The binder covers a patch of strands and adjoining loops on the target, a zinc finger Ogr/Delta-type domain-containing protein. The patch mixes charged side chains with polar, aromatic and small hydrophobic ones. All structures and binding outcomes described here are computed predictions, and none has been measured in an experiment.

Target sequence: MKMKCPHCDARMHIRTSRAVSLLSRELYLQCPNVECAYTCVAILSAVRTIAPSMRPNPKAYLPVGRTRLLPQNPCQLDLLPG

Starting binder, 64 residues: SNNGADSPSDRRFFRWMERNDIEMIEKIQARLKDGSVSRDKKRRYRRNIRPLRRHIREVRAVLQ

Modelled complex:
């Protein structure tokens, strides 16, 4: 995985990681630029299912498309008076 | 399966965190000894070592 340091634009290094669930990992990230040395912990997680598994594991349930909301009928709003 | 720092994989995770914090501190300390680095940068380096040392203490507490 490639992630840029938000402070200096060097590539962050994943120094170590561990699973915290079937759908997520905890990542220890460090910027290799000694002038910056930004160090943080991040979570890599699945956020929504695009296509359900054909061999589902019920312990790994993740709803289809429910982690992001989009406006309903955006073109209809353009057509309304006022 | 094991939760927290009790599992072998969790202990490896924390040991590796500790190792990498120590290595970054060593790199910064090497820059402090380099005569080409400005006084302002040396002060910034010393300031940046503190949170890494604090994190090492936290990790060691988890591992004990």
């Amino acid at each position: 995985m490639k992630m840029k340091c938000p402070h200096c634009d060097a590539r962050m290094h994943i120094r170590t990681s561990r699973a915290v669930s079937l759908l997520s990992r905890e990542l220890y990230l460090q910027c290799p630029n000694v002038e910056c040395a930004y160090t943080c912990v991040a979570i890599l997680s699945a956020v929504r299912t695009i296509a359900p598994s054909m061999r589902p594991n019920p312990k790994a349930y993740l709803p289809v498309g429910r982690t992001r909301l989009l406006p309903q009928n955006p073109c209809q709003l353009d057509l309304l008076p006022g | 399966s094991n939760n927290g720092a009790d599992s072998p994989s969790d202990r490896r995770f924390f040991r590796w965190m500790e190792r990498n914090d120590i290595e970054m501190i060593e790199k910064i300390q090497a820059r402090l000894k380099d005569g080409s680095v400005s006084r302002d940068k040396k002060r910034r380096y010393r300031r940046n070592i503190r949170p890494l040392r604090r994190h090492i203490r936290e990790v060691r507490a988890v591992l004990q």

In the starting design, the binder's first helix lies across the target's strands. Binder D10, F13 and F14 gather around target R18, binder W16 and N20 lie against target R15, and binder M17 and D21 meet target Y28. Farther along, binder R31 joins K41 and Y45 from the second helix around E35 in a target loop. Each round mutates the baseline, the best design so far, and is compared with it.

## Round 1: N20->D/K27->Y

For the N20->D/K27->Y variant, we'd expect weaker binding than the baseline's. In the first helix, N20 rests against target R15, while K27 touches target V34 and brings a like charge near R15. The mutations remove that repulsion and add a negative charge, yet the variant has no reliable placement on the target. Neither is kept.

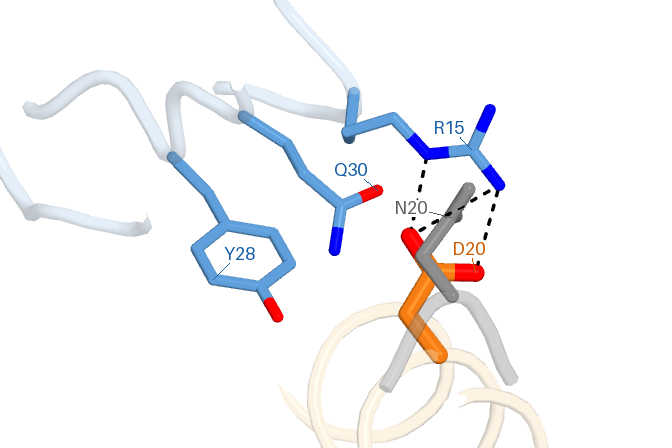
N20->D near target R15, Y28 and Q30, with the old side chain in gray, the new one in orange and target residues in blue. In every panel, a dashed line is a polar contact in that particular model; the text goes by what most predictions agree on, which may be fewer bonds.

## Round 2: D21->R

When D21->R is applied, binding is predicted to weaken sharply. Binder D21 hydrogen-bonds to target Y28 from the first helix. Arginine is much longer and cannot accept a hydrogen bond from the tyrosine hydroxyl, which may be why the binding mode becomes uncertain. D21 stays.

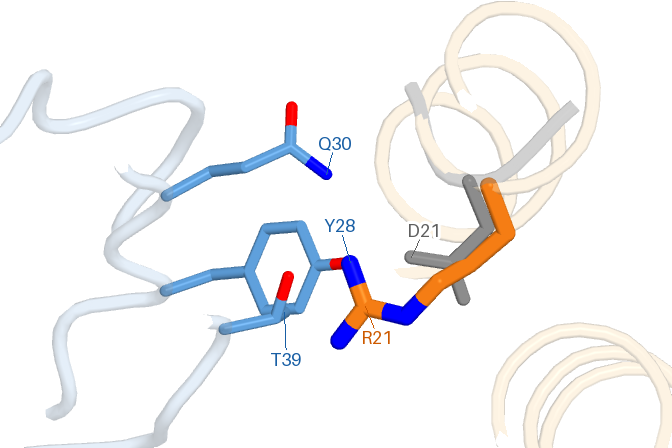
D21->R, with the variant laid onto the baseline's pose, beside target Y28, Q30 and T39.

## Round 3: R31->M

In mutant R31->M, predicted binding is roughly preserved. Methionine, late in the first helix, gives up the salt bridge to target E35 and lies against target V34. Binder M24 also reaches V34, while binder Y45 loses its hydrogen bond to E35. The added hydrophobic contact may offset the polar losses, and the baseline is unchanged.

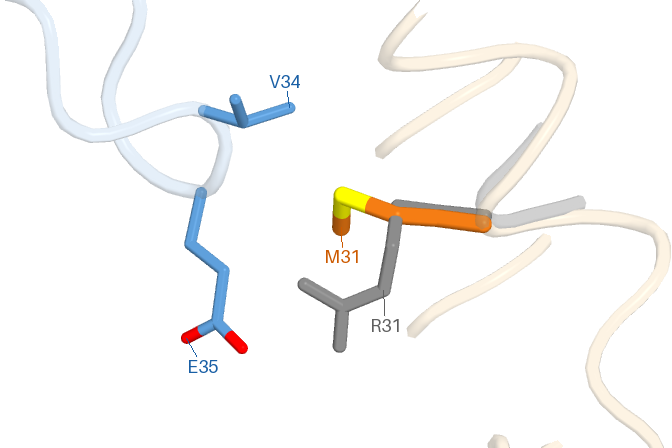
R31->M beside target V34 and E35.

## Round 4: D21->N/I28->V

Against the target, the D21->N/I28->V variant is predicted to perform worse than the baseline. Asparagine keeps the shape of the aspartate that bonds to target Y28 but drops its charge, and valine shortens a first-helix side chain that only grazes target V34 and A37. A poorer hydrogen bond is plausible, but the complex is uncertain and the two effects cannot be separated. Both mutations are dropped.

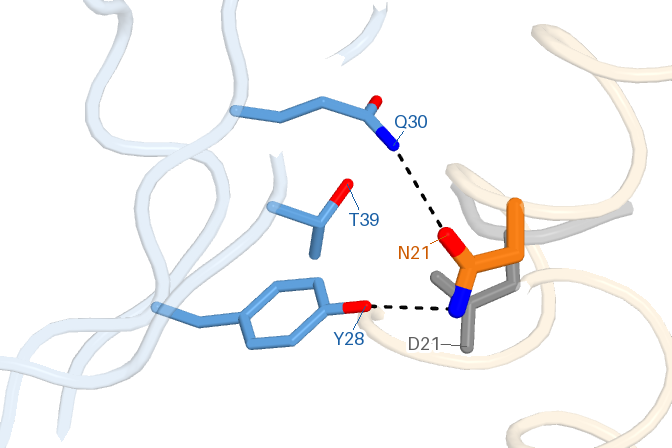
D21->N near target Y28, Q30 and T39.

## Round 5: D21->I

For the D21->I variant, we'd expect binding to be weaker than the baseline's. The isoleucine side chain cannot hydrogen-bond to target Y28, and no dependable bound arrangement emerges. Variants with basic, neutral polar and hydrophobic replacements all fall behind, suggesting that this site prefers a short carboxylate. D21 is retained.

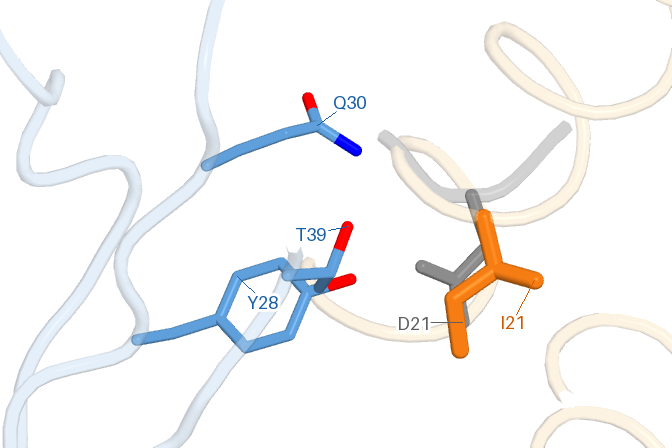
D21->I near target Y28, Q30 and T39.

## Round 6: N20->D

When N20->D is applied alone, binding is expected to weaken. Asparagine lies against target R15, whereas aspartate leaves the binder's position unresolved. This mutation is therefore unfavorable even without its partner from round 1, and it is discarded. A nearby arginine may not repay the cost of stripping water from a carboxylate.

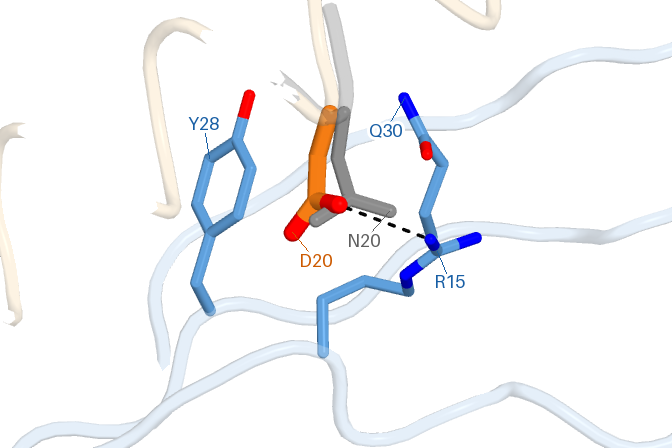
N20->D beside target R15, Y28 and Q30.

## Round 7: N20->A

In mutant N20->A, predicted binding is enhanced. Alanine keeps the contact with target R15 and adds one with target Y28, against which binder D21 now also rests. Binder E23 forms a salt bridge with R15, and the like charge of binder K27 is no longer close by. At target V34, binder R31 takes over from K27. A small nonpolar side chain probably lets the helix seat more comfortably. This variant becomes the baseline.

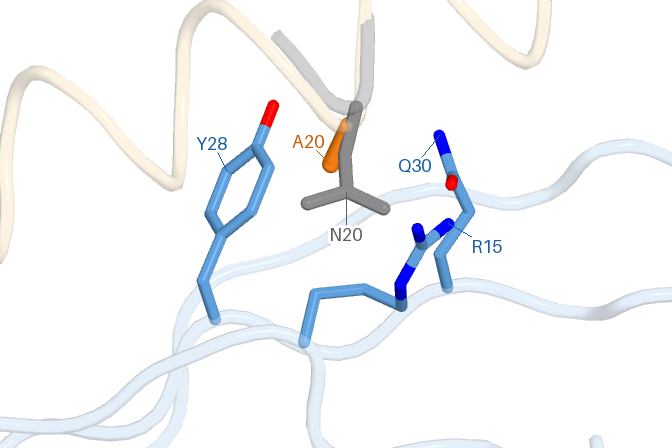
N20->A beside target R15, Y28 and Q30.

## Round 8: F14->L/H55->E

The F14->L/H55->E variant is predicted to perform worse against the target than the baseline. In the first helix, leucine loses the contact that F14 makes with target R18. In the second, H55 both lies against target Y28 and hydrogen-bonds to it, whereas glutamate scarcely reaches it. Either loss could contribute, and neither mutation is carried forward.

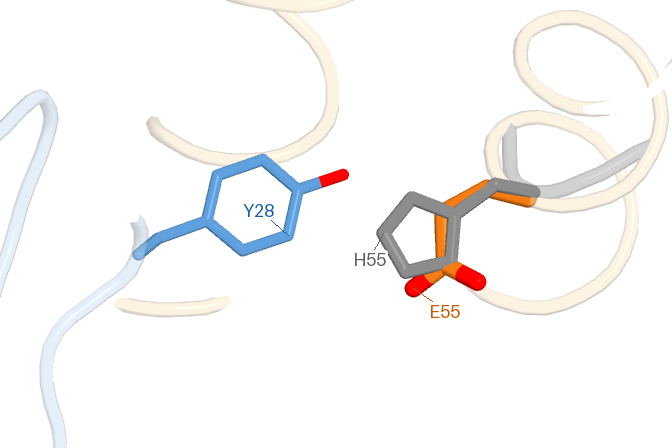
H55->E beside target Y28.

## Round 9: L52->F

For the L52->F variant, we'd expect binding on par with the baseline's. Leucine in the second helix only brushes target Q30 and T39, while the larger ring settles against target A37 and T39. Binder K41 gains a salt bridge to target E35, but binder D21 loses its packing against target Y28. These changes may cancel, and the baseline stands.

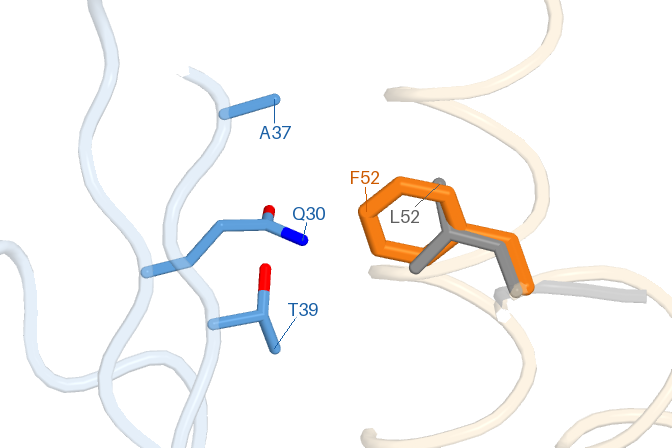
L52->F near target Q30, A37 and T39.

## Round 10: M17->Q/D21->P

When M17->Q/D21->P is applied, binding is predicted to weaken greatly. Both original residues engage target Y28, and the variant cannot be placed with confidence. Glutamine makes a hydrophobic contact polar, while proline removes the hydrogen-bonding side chain and probably distorts the first helix. Their separate shares are unknown, and both are rejected.

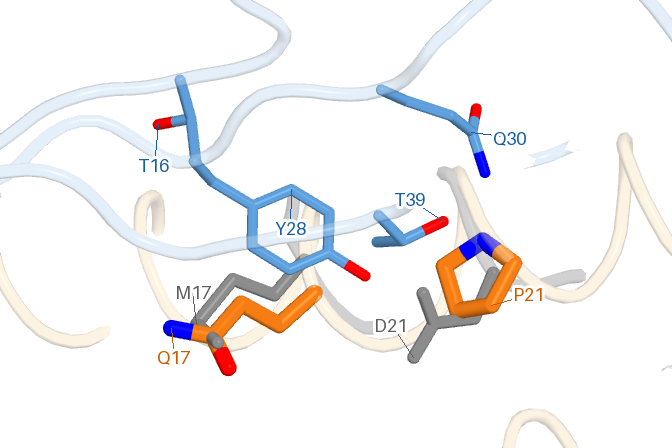
M17->Q and D21->P near target T16, Y28, Q30 and T39.

## Round 11: W16->T

In mutant W16->T, modelled binding is about the same as the baseline's. Tryptophan and threonine at this first-helix position both rest against the target's T16. The large indole ring thus appears to add little that a small side chain cannot supply. The mutation is not adopted.

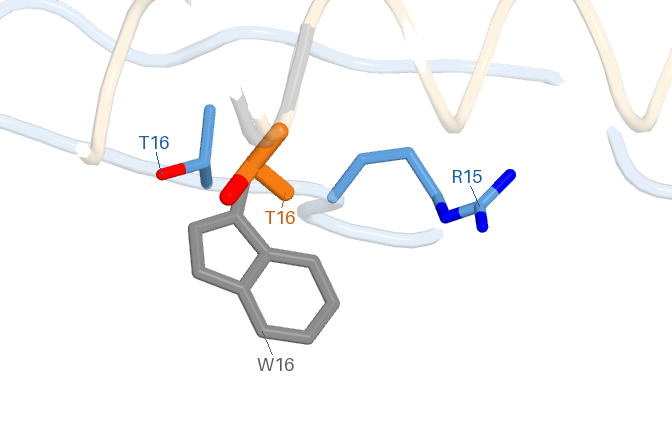
Binder W16->T beside target R15 and T16.

## Round 12: R44->V

Against the target, the R44->V variant is predicted to perform on par with the baseline. Neither side chain makes a lasting contact from this second-helix position, which fits the outcome. The salt bridge between binder K41 and target E35 appears again without an evident benefit, and R44 stays.

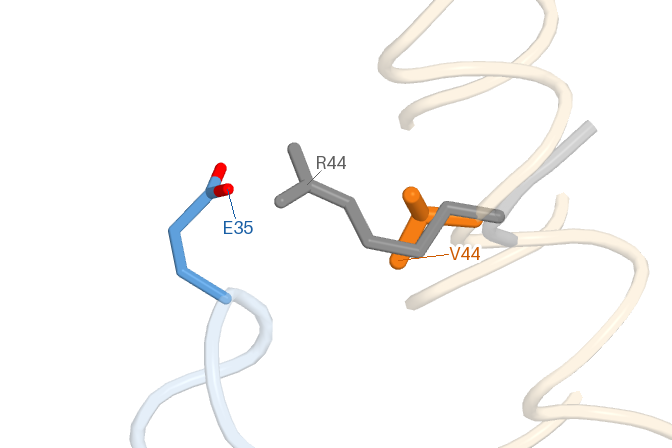
R44->V with target E35.

## Round 13: V62->M

For the V62->M variant, we'd expect binding much like the baseline's. Neither residue engages the target from the end of the second helix. Binder F14 loses its contact with target R18 at no apparent cost, hinting that H55->E is the more damaging mutation in round 8. The baseline is unchanged.

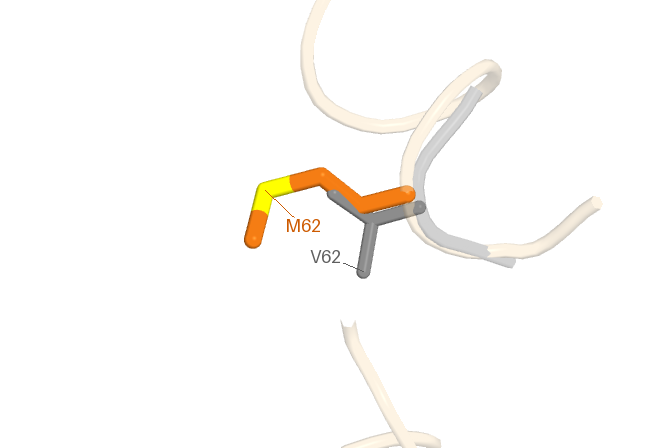
V62->M, with no target residue close enough to be drawn.

## Round 14: S9->E/L52->F

When S9->E/L52->F is applied, binding is predicted to strengthen. Serine, early in the first helix, has no stable partner on the target. The longer glutamate lies along target R18, hydrogen-bonds to the backbone of target A19 and forms a salt bridge with target R25. Binder F52 again covers target A37 and T39, and binder D21 again loses its packing against target Y28.

Since L52->F alone is neutral on the same baseline, the gain probably comes from the glutamate reaching this basic patch, though it may depend on having both mutations. The pair enters the baseline.

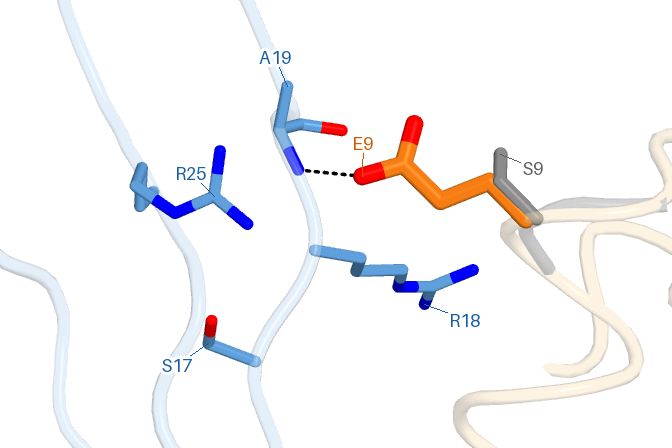
S9->E near target S17, R18, A19 and R25.

## Round 15: A20->M/H55->W

In mutant A20->M/H55->W, predicted binding is greatly diminished. Binder A20 fits against target R15 and Y28, and binder H55 touches and hydrogen-bonds to the same tyrosine. Enlarging both leaves no well-defined complex. Crowding around Y28 is a likely cause, although neither mutation can be singled out. Both are discarded.

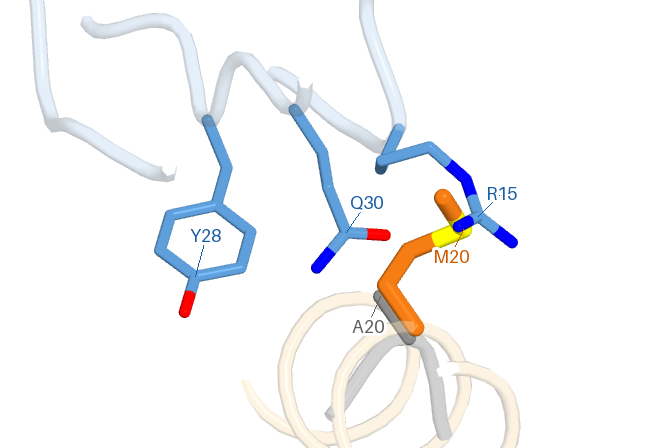
A20->M, with the variant laid onto the baseline's pose, beside target R15, Y28 and Q30.

## Round 16: F13->Q

The F13->Q variant is predicted to perform far worse against the target than the baseline. From the first helix, the phenyl ring spans target T16, S17, R18 and E26. Glutamine still touches T16 and R18 and adds hydrogen bonds to R18 and E26, but binder E9 loses its hold on target R18, A19 and R25. The broad ring seems both to cover the strands and to position this end of the helix, and the new hydrogen bonds do not compensate. F13 stays.

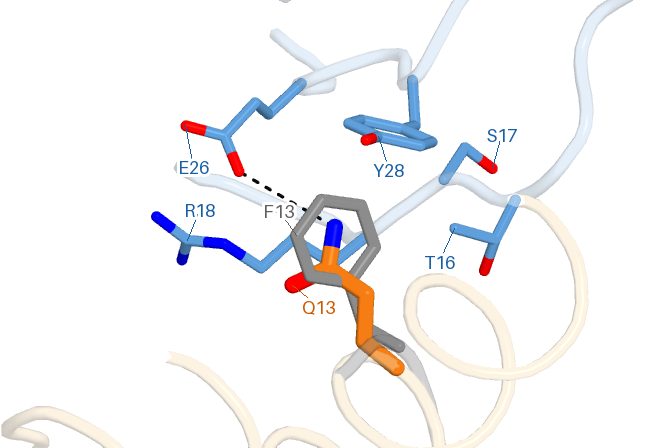
F13->Q among target T16, S17, R18, E26 and Y28.

## Round 17: W16->G

For the W16->G variant, we'd expect stronger binding than the baseline's. Tryptophan rests against target T16, which glycine hardly reaches, and binder F14 also loses contact with target R18. These contacts do not explain the gain, although round 11 likewise suggests that the indole is dispensable. This variant becomes the baseline.

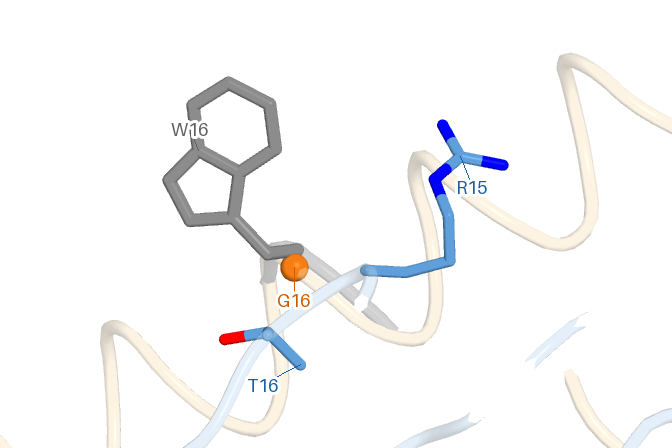
Binder W16->G beside target R15 and T16.

## Round 18: Y45->H

When Y45->H is applied, binding is expected to remain about the same. Histidine in the second helix keeps touching target E35 and adds target V34, but the tyrosine's hydrogen bond and binder K41's salt bridge to E35 both disappear. As in round 3, this loop seems to tolerate trading polar bonds for packing. Y45 is retained.

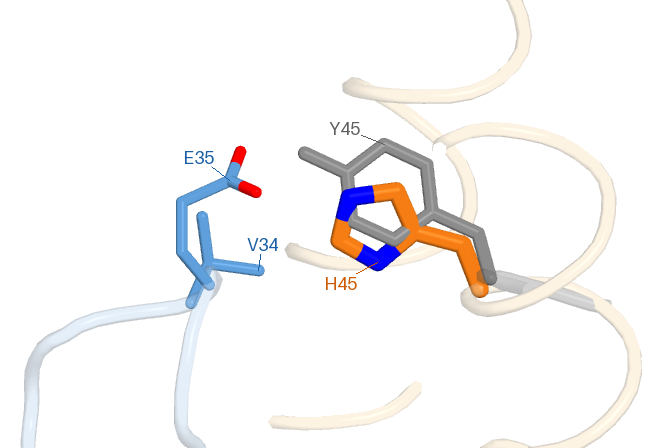
Y45->H beside target V34 and E35.

## Round 19: M17->W

In mutant M17->W, predicted binding is sharply diminished. Tryptophan keeps methionine's contact with target Y28 and also reaches target V41, so the contacts alone do not account for the drop. A rigid, bulky ring may fit this part of the first helix less well than a flexible chain. M17 stays.

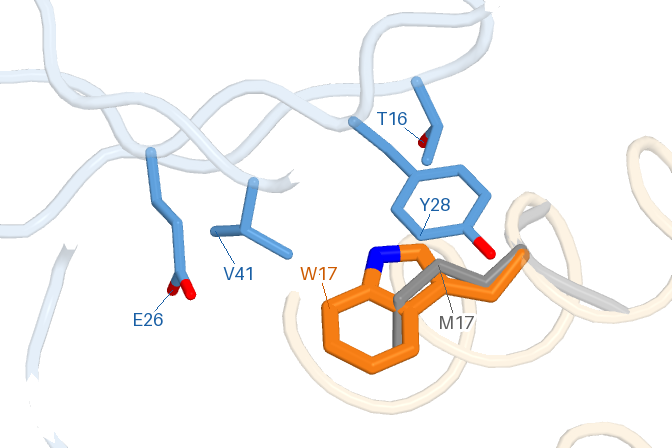
M17->W near target T16, E26, Y28 and V41.

## The final design

The best design overall is the round 17 variant, which carries S9->E/W16->G/N20->A/L52->F. It is predicted to bind far better than the starting design, and its interface is modelled with confidence.

Final sequence: SNNGADSPEDRRFFRGMERADIEMIEKIQARLKDGSVSRDKKRRYRRNIRPFRRHIREVRAVLQ

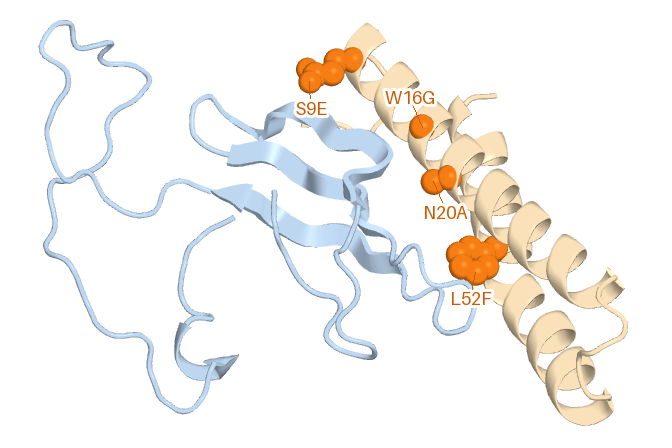
The whole final complex, with the target in pale blue, the binder in pale orange and the side chains that differ from the start as orange spheres.

## What this target wants from a binder

The predictions favor a close fit around target Y28: a flexible hydrophobic methionine at binder position 17, a small nonpolar alanine at 20 and a hydrogen-bonding aspartate at 21. Histidine at 55 completes the group, though its replacements are tested only alongside other mutations.

Along the strands, they favor an aromatic ring at binder position 13 and acidic side chains that can reach the target's arginines. Binder E9 pairs with target R25, binder D10 with target R18, and binder E23 with target R15. Binder position 16 needs no large side chain, and glycine is favored there for reasons the contacts leave open. The loop side is more permissive: binder R31, K41 and Y45 surround target E35, but methionine at 31 or histidine at 45 serves about as well. Binder F52 covers target A37 and T39 with no clear benefit on its own.

The predictions argue against adding bulk around target Y28, replacing binder D21, placing aspartate at position 20 or exchanging the ring of F13 for a polar amide. Proline within the first helix is also best avoided on general grounds. At positions 13 and 17, the fit of the side chain appears to matter more to predicted binding than any extra contacts a replacement brings.